The target is an elicitin from the Peronosporaceae: MKTFAYAAAAAVACLATQTAAYDETTVCPSSETAKLLALAADPYLSSCQTASGYTFVPPSAYPTEAQVLLMCLTSDCYSLISDLLALDPSDCVIDFGTVKINVLELADSFLPNCTALGFSA

The starting binder was a nanobody (VHH): EVQLLESGGGEVQPGGSLRLSCAASGFTLSSYIMSWYRQAPGKQREWVSTILRTGRTVYAESVKGRFTISRDNAKNTLYLQMSSLRAEDTAVYYCAKHEFRRSRDGRITYASAYWGQGTLVTVKP

Structure prediction before any mutation:
């Protein structure tokens, strides 16, 4: 069974392509959390969060399939993820208490997730 | 040109059912990702359901198990079968046609959604 970051709970085959291995255990240094705080001032954050129902800052989970779909339907979400990648997140997990999130994995998986849902790439 | 015409709304009792239709013209419905949205008075438009080009369906958690999106390609019509209706389902329901563009660097960017005029569903208190 190949590993899908966004489908781990559901094991949904249609949302995934072959995945790169992401670090799921190493806790990020605080400098990585600061990158996510910089996203709080991003001009696309509010509209993407409203349209998708997903909270990026701080997250409580990885996005559900429905939230991923809504992001793929929302132009500001593409801009937000592009800005997140421009912050050059590291391959590590930030521990938010209720969930550990690899921000690089979250950002990297967006376009492949949209492709798996039938959006053209 | 592109037109979307919703119909089938009306008043129902709680627990009742309605079937909404969205007749499409000016394009082939099955070639696009299509959605239903709804807007209750004083609220922002809320996503309800999407049917992908492959026919795969996705639902908002609030309607999952009660609503079914479908299409009839021969009639070029999108449907929303609603059952077990509740007062909170009262809204104007819109169908939407989604379009996307590719930027010069190859990224998919959102181009537009075309909306119908809406059809009102009222679930009596």
């Amino acid at each position: 069974m190949k590993t899908f970051a966004y489908a781990a709970a559901a094991a949904v085959a249609c949302l995934a392509t072959q995945t790169a291995a992401y670090d799921e255990t190493t806790v990020c240094p605080s400098s990585e959390t600061a990158k996510l705080l910089a996203l709080a001032a991003d001009p696309y954050l509010s509209s993407c969060q409203t349209a998708s129902g997903y909270t990026f800052v701080p997250p409580s989970a990885y996005p559900t399939e429905a939230q991923v779909l809504l992001m793929c339907l929302t132009s500001d979400c593409y801009s937000l993820i592009s800005d997140l990648l421009a912050l050059d997140p590291s391959d590590c997990v930030i521990d938010f208490g209720t969930v550990k999130i690899n921000v690089l994995e979250l950002a990297d998986s967006f376009l492949p997730n949209c492709t798996a849902l039938g959006f053209s790439a | 040109e592109v037109q979307l015409l919703e119909s089938g709304g009306g008043e129902v009792q709680p627990g009742g059912s309605l079937r909404l239709s969205c007749a499409a013209s000016g394009f082939t419905l099955s070639s696009y990702i299509m959605s239903w949205y709804r807007q209750a008075p004083g609220k922002q438009r809320e996503w309800v359901s999407t049917i992908l080009r492959t026919g795969r369906t996705v639902y908002a958690e609030s309607v999952k198990g009660r609503f079914t999106i479908s299409r009839d390609n021969a009639k070029n019509t999108l449907y929303l079968q609603m059952s077990s209706l509740r007062a909170e389902d009262t809204a104007v329901y819109y169908c939407a046609k989604h379009e996307f563009r590719r930027s010069r660097d190859g990224r998919i960017t959102y181009a537009s959604a075309y909306w119908g005029q809406g059809t009102l569903v009222t679930v009596k208190p």

Numbering runs sequentially along each chain, without an antibody scheme. All structures and outcomes here were computed rather than measured, and real binding may differ.

The site combined a helical surface of the target, including Ala66, Leu69, Leu70, Leu73, Tyr78 and Leu117, with its tail from Gly118 to Ala121. The nanobody covered this largely hydrophobic patch with its three binding loops (CDRs) and framework Trp47, adding polar contacts through arginines.

## Round 1: I33Q+F100W

Relative to the starting design, I33Q+F100W lowered predicted affinity. Binder Ile33 in CDR1 and Phe100 in CDR3 had both rested against target Phe119, with Phe100 also reaching target Leu73. The variant could not be placed reliably; glutamine may have been too polar for this patch, or tryptophan too large.

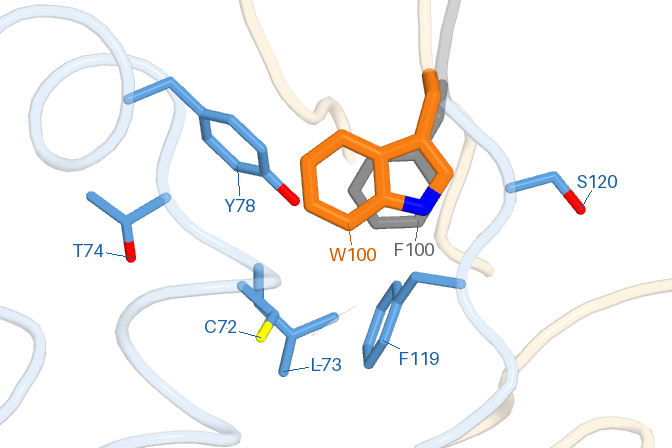
F100W near target Leu73, Tyr78 and Phe119, with the old side chain gray, the new one orange and target residues blue. Dashes in these pictures mark polar contacts in a single prediction; the text follows the consensus of the predictions, so the two can differ.

## Round 2: R56W+R107K

Next came R56W+R107K, which tended to worsen modelled binding. In CDR2, Arg56 had formed a salt bridge with target Glu65, while CDR3 Arg107 hydrogen-bonded to target Ser82. No dependable pose emerged, but tryptophan cannot pair charges, and lysine has less reach than arginine.

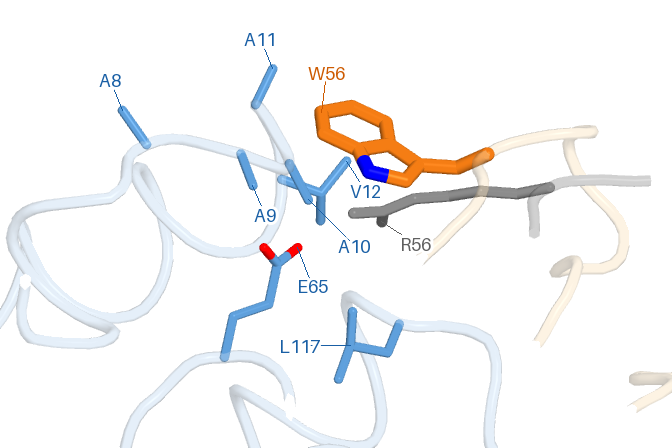
R56W near target Glu65 and Leu117.

## Round 3: S35V+Y110L

According to the model, S35V+Y110L likely diminished binding. CDR1 Ser35 had only grazed target Leu73, as CDR3 Tyr110 had target Ser75. Such marginal contacts did not explain the loss, and the new arrangement was uncertain.

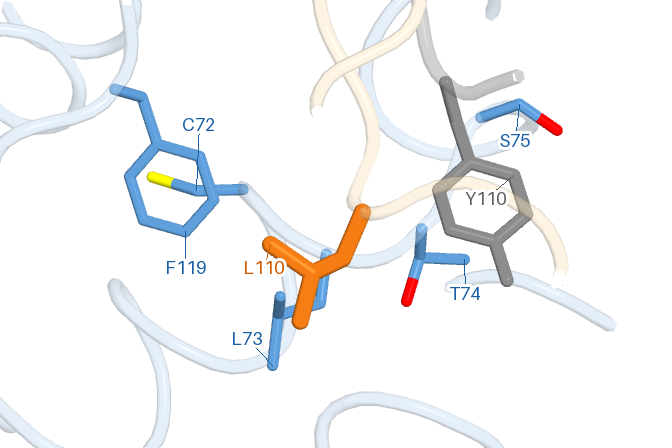
Y110L, overlaid on the earlier pose, near target Leu73 and Ser75.

## Round 4: T50V+V58W

For T50V+V58W, predicted binding strength shrank. Both CDR2 residues had lain against target Leu69, and Val58 also against target Ala66. With no trustworthy pose, one could only infer that tryptophan crowded the helix or that the threonine hydroxyl mattered.

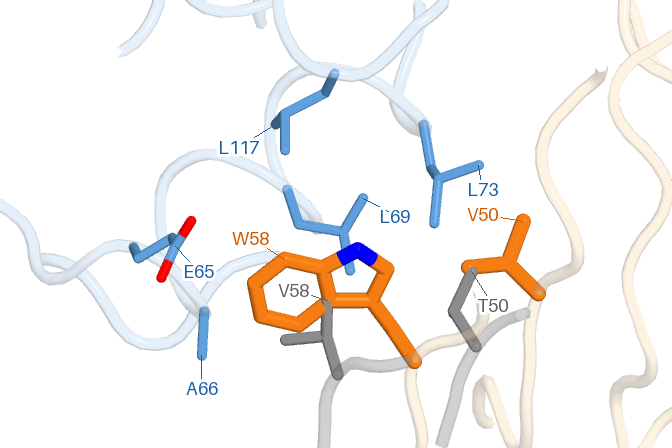
T50V+V58W near target Ala66 and Leu69.

## Round 5: T50R+Y59N

With T50R+Y59N, computed affinity fell below that of the start, still the best design so far. Binder Thr50 had sat against target Leu69, and CDR2 Tyr59 had brushed target Ala66. A long, charged arginine plausibly suited the leucine poorly, though its placement remained unresolved.

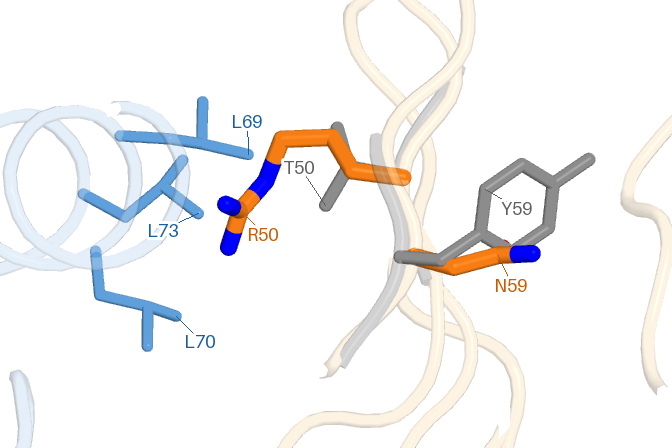
T50R+Y59N, overlaid on the earlier pose, near target Leu69, Leu70 and Leu73.

## Round 6: I33Y+T50Q

The pair I33Y+T50Q tended to weaken binding in the prediction. Compact side chains facing target Phe119 and Leu69 gave way to larger ones with polar tips. Either could have disturbed the close fit, and the model settled on no clear pose.

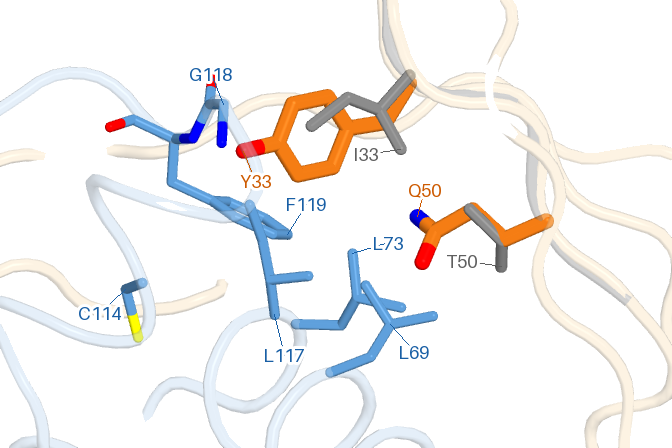
I33Y+T50Q, overlaid on the earlier pose, near target Leu69 and Phe119.

## Round 7: R56S+R102I

The model suggested that R56S+R102I likely reduced binding. CDR3 Arg102 had leaned on target Ala121 and hydrogen-bonded to its backbone. An isoleucine side chain cannot make that bond, nor can serine keep the salt bridge to target Glu65. The variant's own contacts were uncertain.

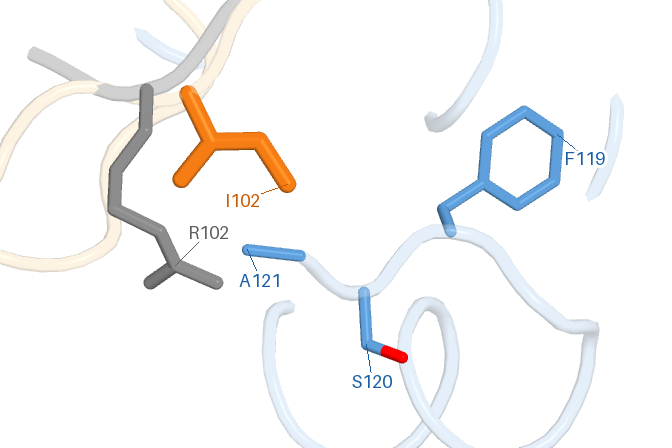
R102I near target Phe119, Ser120 and Ala121.

## Round 8: R102I+S103E

For R102I+S103E, predicted binding strength grew, making this the best design so far. Binder Ile102 only skimmed target Phe119, Ser120 and Ala121, and CDR3 position 103 had no stable contact before or after. The hydrogen bond to target Ala121 disappeared, as did that from binder Arg107 to target Ser82, so contacts did not explain the gain. Since R102I was acceptable here, R56S became the likelier liability in round 7.

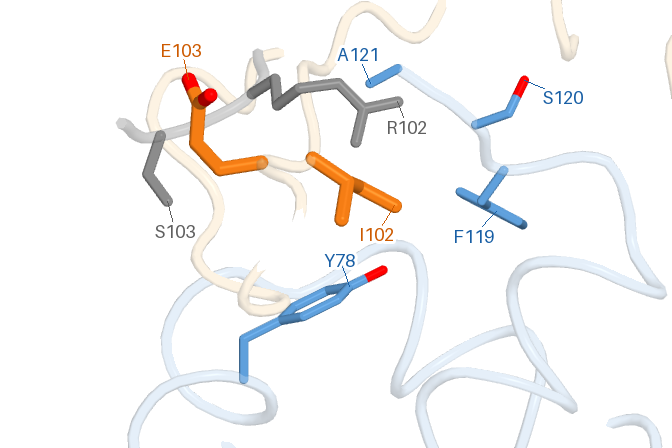
R102I+S103E near target Tyr78, Ser120 and Ala121.

## Round 9: L52Q+A111I

Added to the design now carrying R102I+S103E, L52Q+A111I lowered predicted affinity sharply. CDR2 Leu52 had made a hydrophobic contact with target Leu117, and CDR3 Ala111 had nestled against target Ser75. No reliable pose remained, perhaps because glutamine was too polar or isoleucine too bulky.

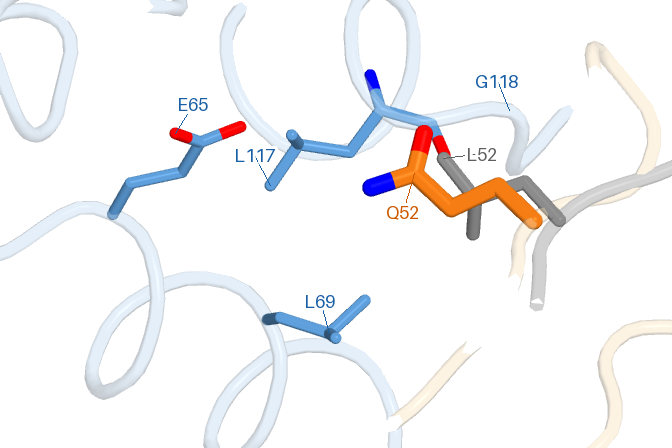
L52Q near target Leu69 and Leu117.

## Round 10: T50L+I108V

Then came T50L+I108V, which worsened modelled binding greatly. Binder Thr50 had met target Leu69, and CDR3 Ile108 the target's Tyr78. Leucine may have overfilled the first contact, or valine loosened the second; the structure was too uncertain to tell.

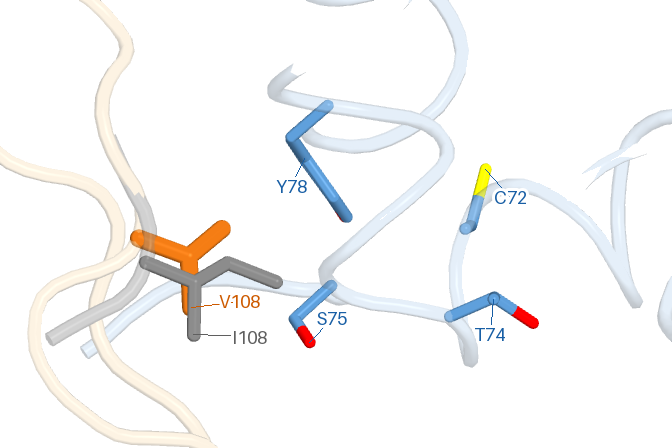
I108V near target Ser75 and Tyr78.

## Round 11: R56I+Y59N

By the model's account, R56I+Y59N likely diminished binding severely. It removed the charge paired with target Glu65 and the ring lightly touching target Ala66, leaving no convincing pose. The salt bridge seemed the larger sacrifice, although Y59N had also appeared in a losing pair.

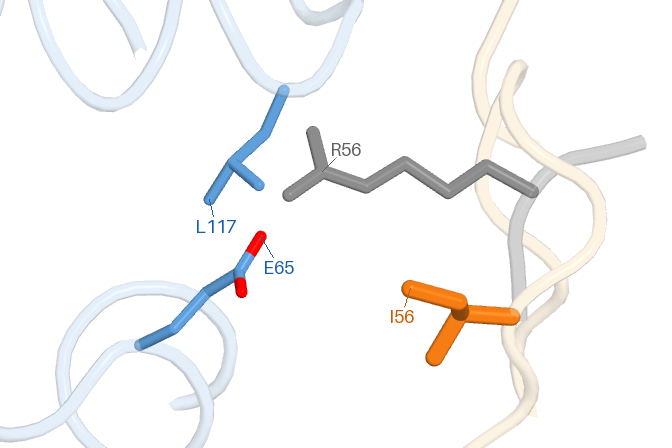
R56I near target Glu65 and Leu117.

## Round 12: R53E+F100L

For R53E+F100L, expected binding strength dropped steeply. CDR2 Arg53 had hydrogen-bonded to the backbone of target Gly118, while binder Phe100 pressed on target Phe119. The new geometry was unclear, but glutamate cannot donate that bond, and leucine may have fitted less well.

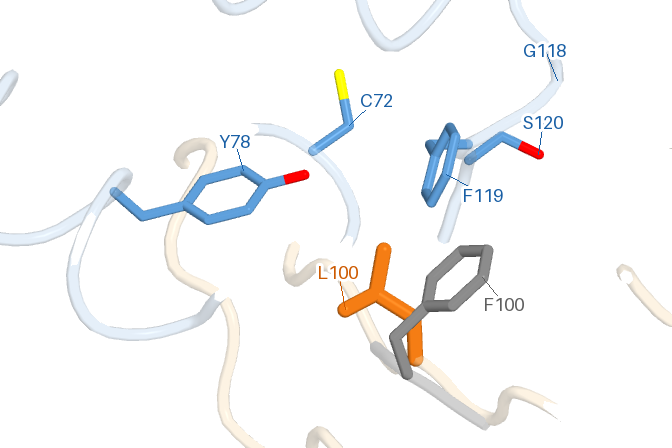
F100L, overlaid on the earlier pose, near target Tyr78 and Phe119.

## Round 13: I33V+I108V

With I33V+I108V, computed affinity fell far below that of the best design so far. Each replacement trimmed one carbon, from the contacts with target Phe119 and Tyr78 respectively. Thinner hydrophobic packing was a possible cause, with no firm pose to confirm it.

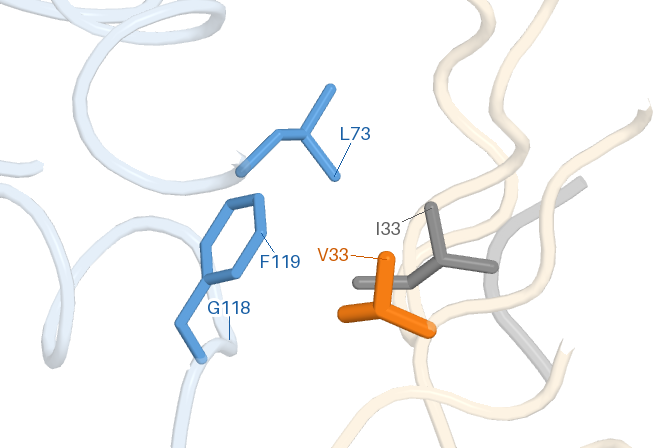
I33V near target Leu73 and Phe119.

## Round 14: I108V+T109I

The pair I108V+T109I tended to improve modelled binding and was carried forward. Binder Val108 kept the contact with target Tyr78 and added one with target Ser75. Position 109 made no lasting contact either way, so any contribution was perhaps through CDR3 shape. Valine's acceptance here cast suspicion on its earlier partners, T50L and I33V.

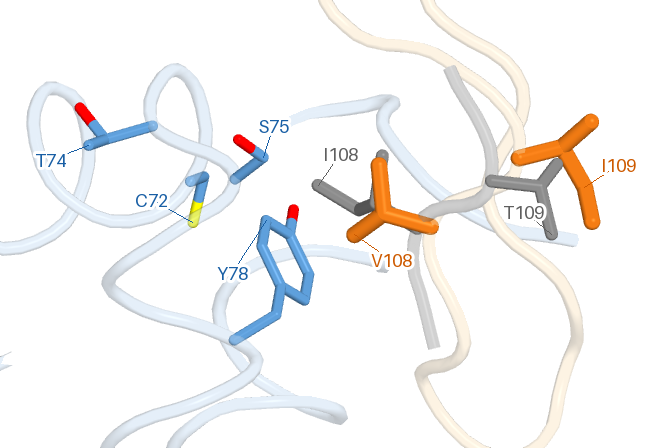
I108V+T109I near target Ser75 and Tyr78.

## Round 15: R56S+I102P

The model indicated that R56S+I102P likely weakened binding. Binder Ser56 lost the bridge to target Glu65. Binder Ile102 had by now settled against target Tyr78 and Ser120, whereas proline scarcely reached target Ala121.

The pose shifted: binder Trp47 gained target Leu69, binder Ile109 met target Tyr78, and a backbone hydrogen bond linked binder Ala111 to target Ser75, which binder Val108 let go. These gains apparently did not repay the losses.

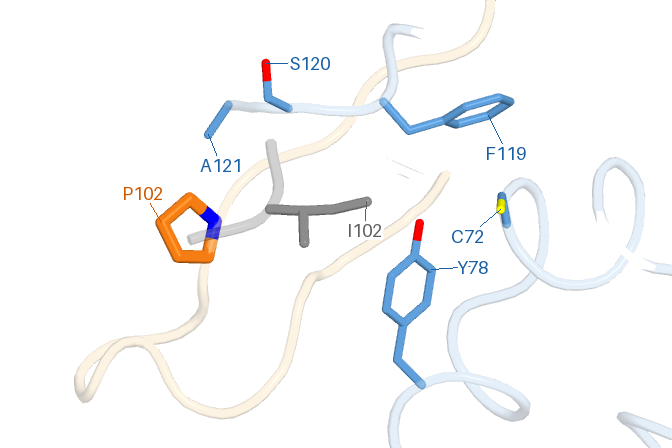
I102P near target Tyr78, Ser120 and Ala121.

## Round 16: F100I+S112D

For F100I+S112D, predicted binding strength increased, and both replacements were kept. Binder Phe100 had been left packing only against target Phe119; Ile100 held that contact and recovered target Leu73. CDR3 position 112 made no steady contact in either form. Isoleucine's branching near the backbone may have fitted better than leucine or an aromatic ring, although no variant isolated it.

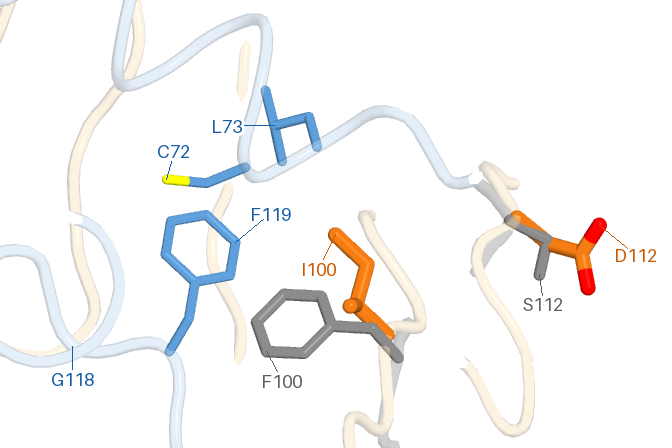
F100I+S112D near target Leu73 and Phe119.

## Round 17: I33L+Y59R

Relative to the best design so far, I33L+Y59R lowered predicted affinity. Binder Leu33 still lay against target Phe119, and binder Arg59 grazed target Ala66 as tyrosine had, so the contacts offered no explanation.

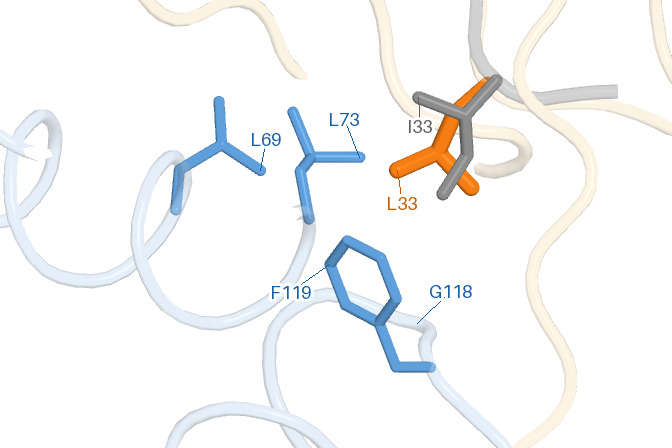
I33L near target Leu73 and Phe119.

## What the target favors

The best design overall carried F100I+R102I+S103E+I108V+T109I+S112D, all in CDR3. It was predicted to bind far better than the start, with moderate confidence in its interface.

Its sequence was: EVQLLESGGGEVQPGGSLRLSCAASGFTLSSYIMSWYRQAPGKQREWVSTILRTGRTVYAESVKGRFTISRDNAKNTLYLQMSSLRAEDTAVYYCAKHEIRIERDGRVIYADAYWGQGTLVTVKP

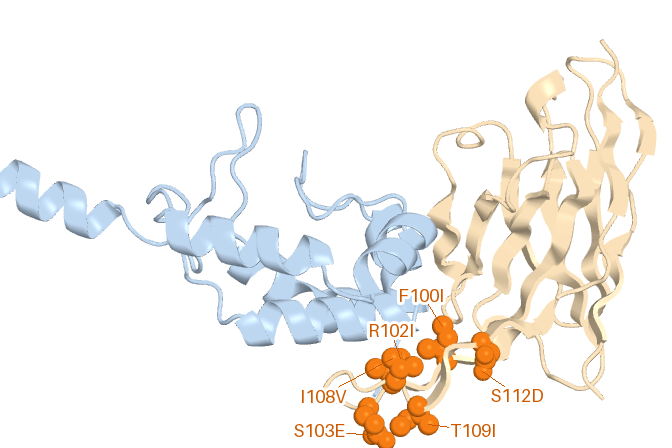
The final complex, with the target pale blue, the binder pale orange and side chains differing from the start as orange spheres.

The predictions favor closely fitted, mostly hydrophobic contacts. Binder Trp47, Thr50 and Val58 cover target Ala66, Leu69 and Leu70, while binder Leu52 meets target Leu117. Binder Ile33, His98 and Ile100 engage target Leu73 and Phe119, and binder Ile102, Val108 and Ala111 supply aliphatic surfaces for target Ser75 and Tyr78. Two binder arginines appear worth keeping: Arg56 for the charge of target Glu65, and Arg53 for the backbone of target Gly118.

The predictions disfavor removing those arginines, replacing binder Ile33 or Thr50 even conservatively, making position 52 polar, or adding bulk at 58 or 111. Because replacements always came in pairs, each of these preferences remains an inference.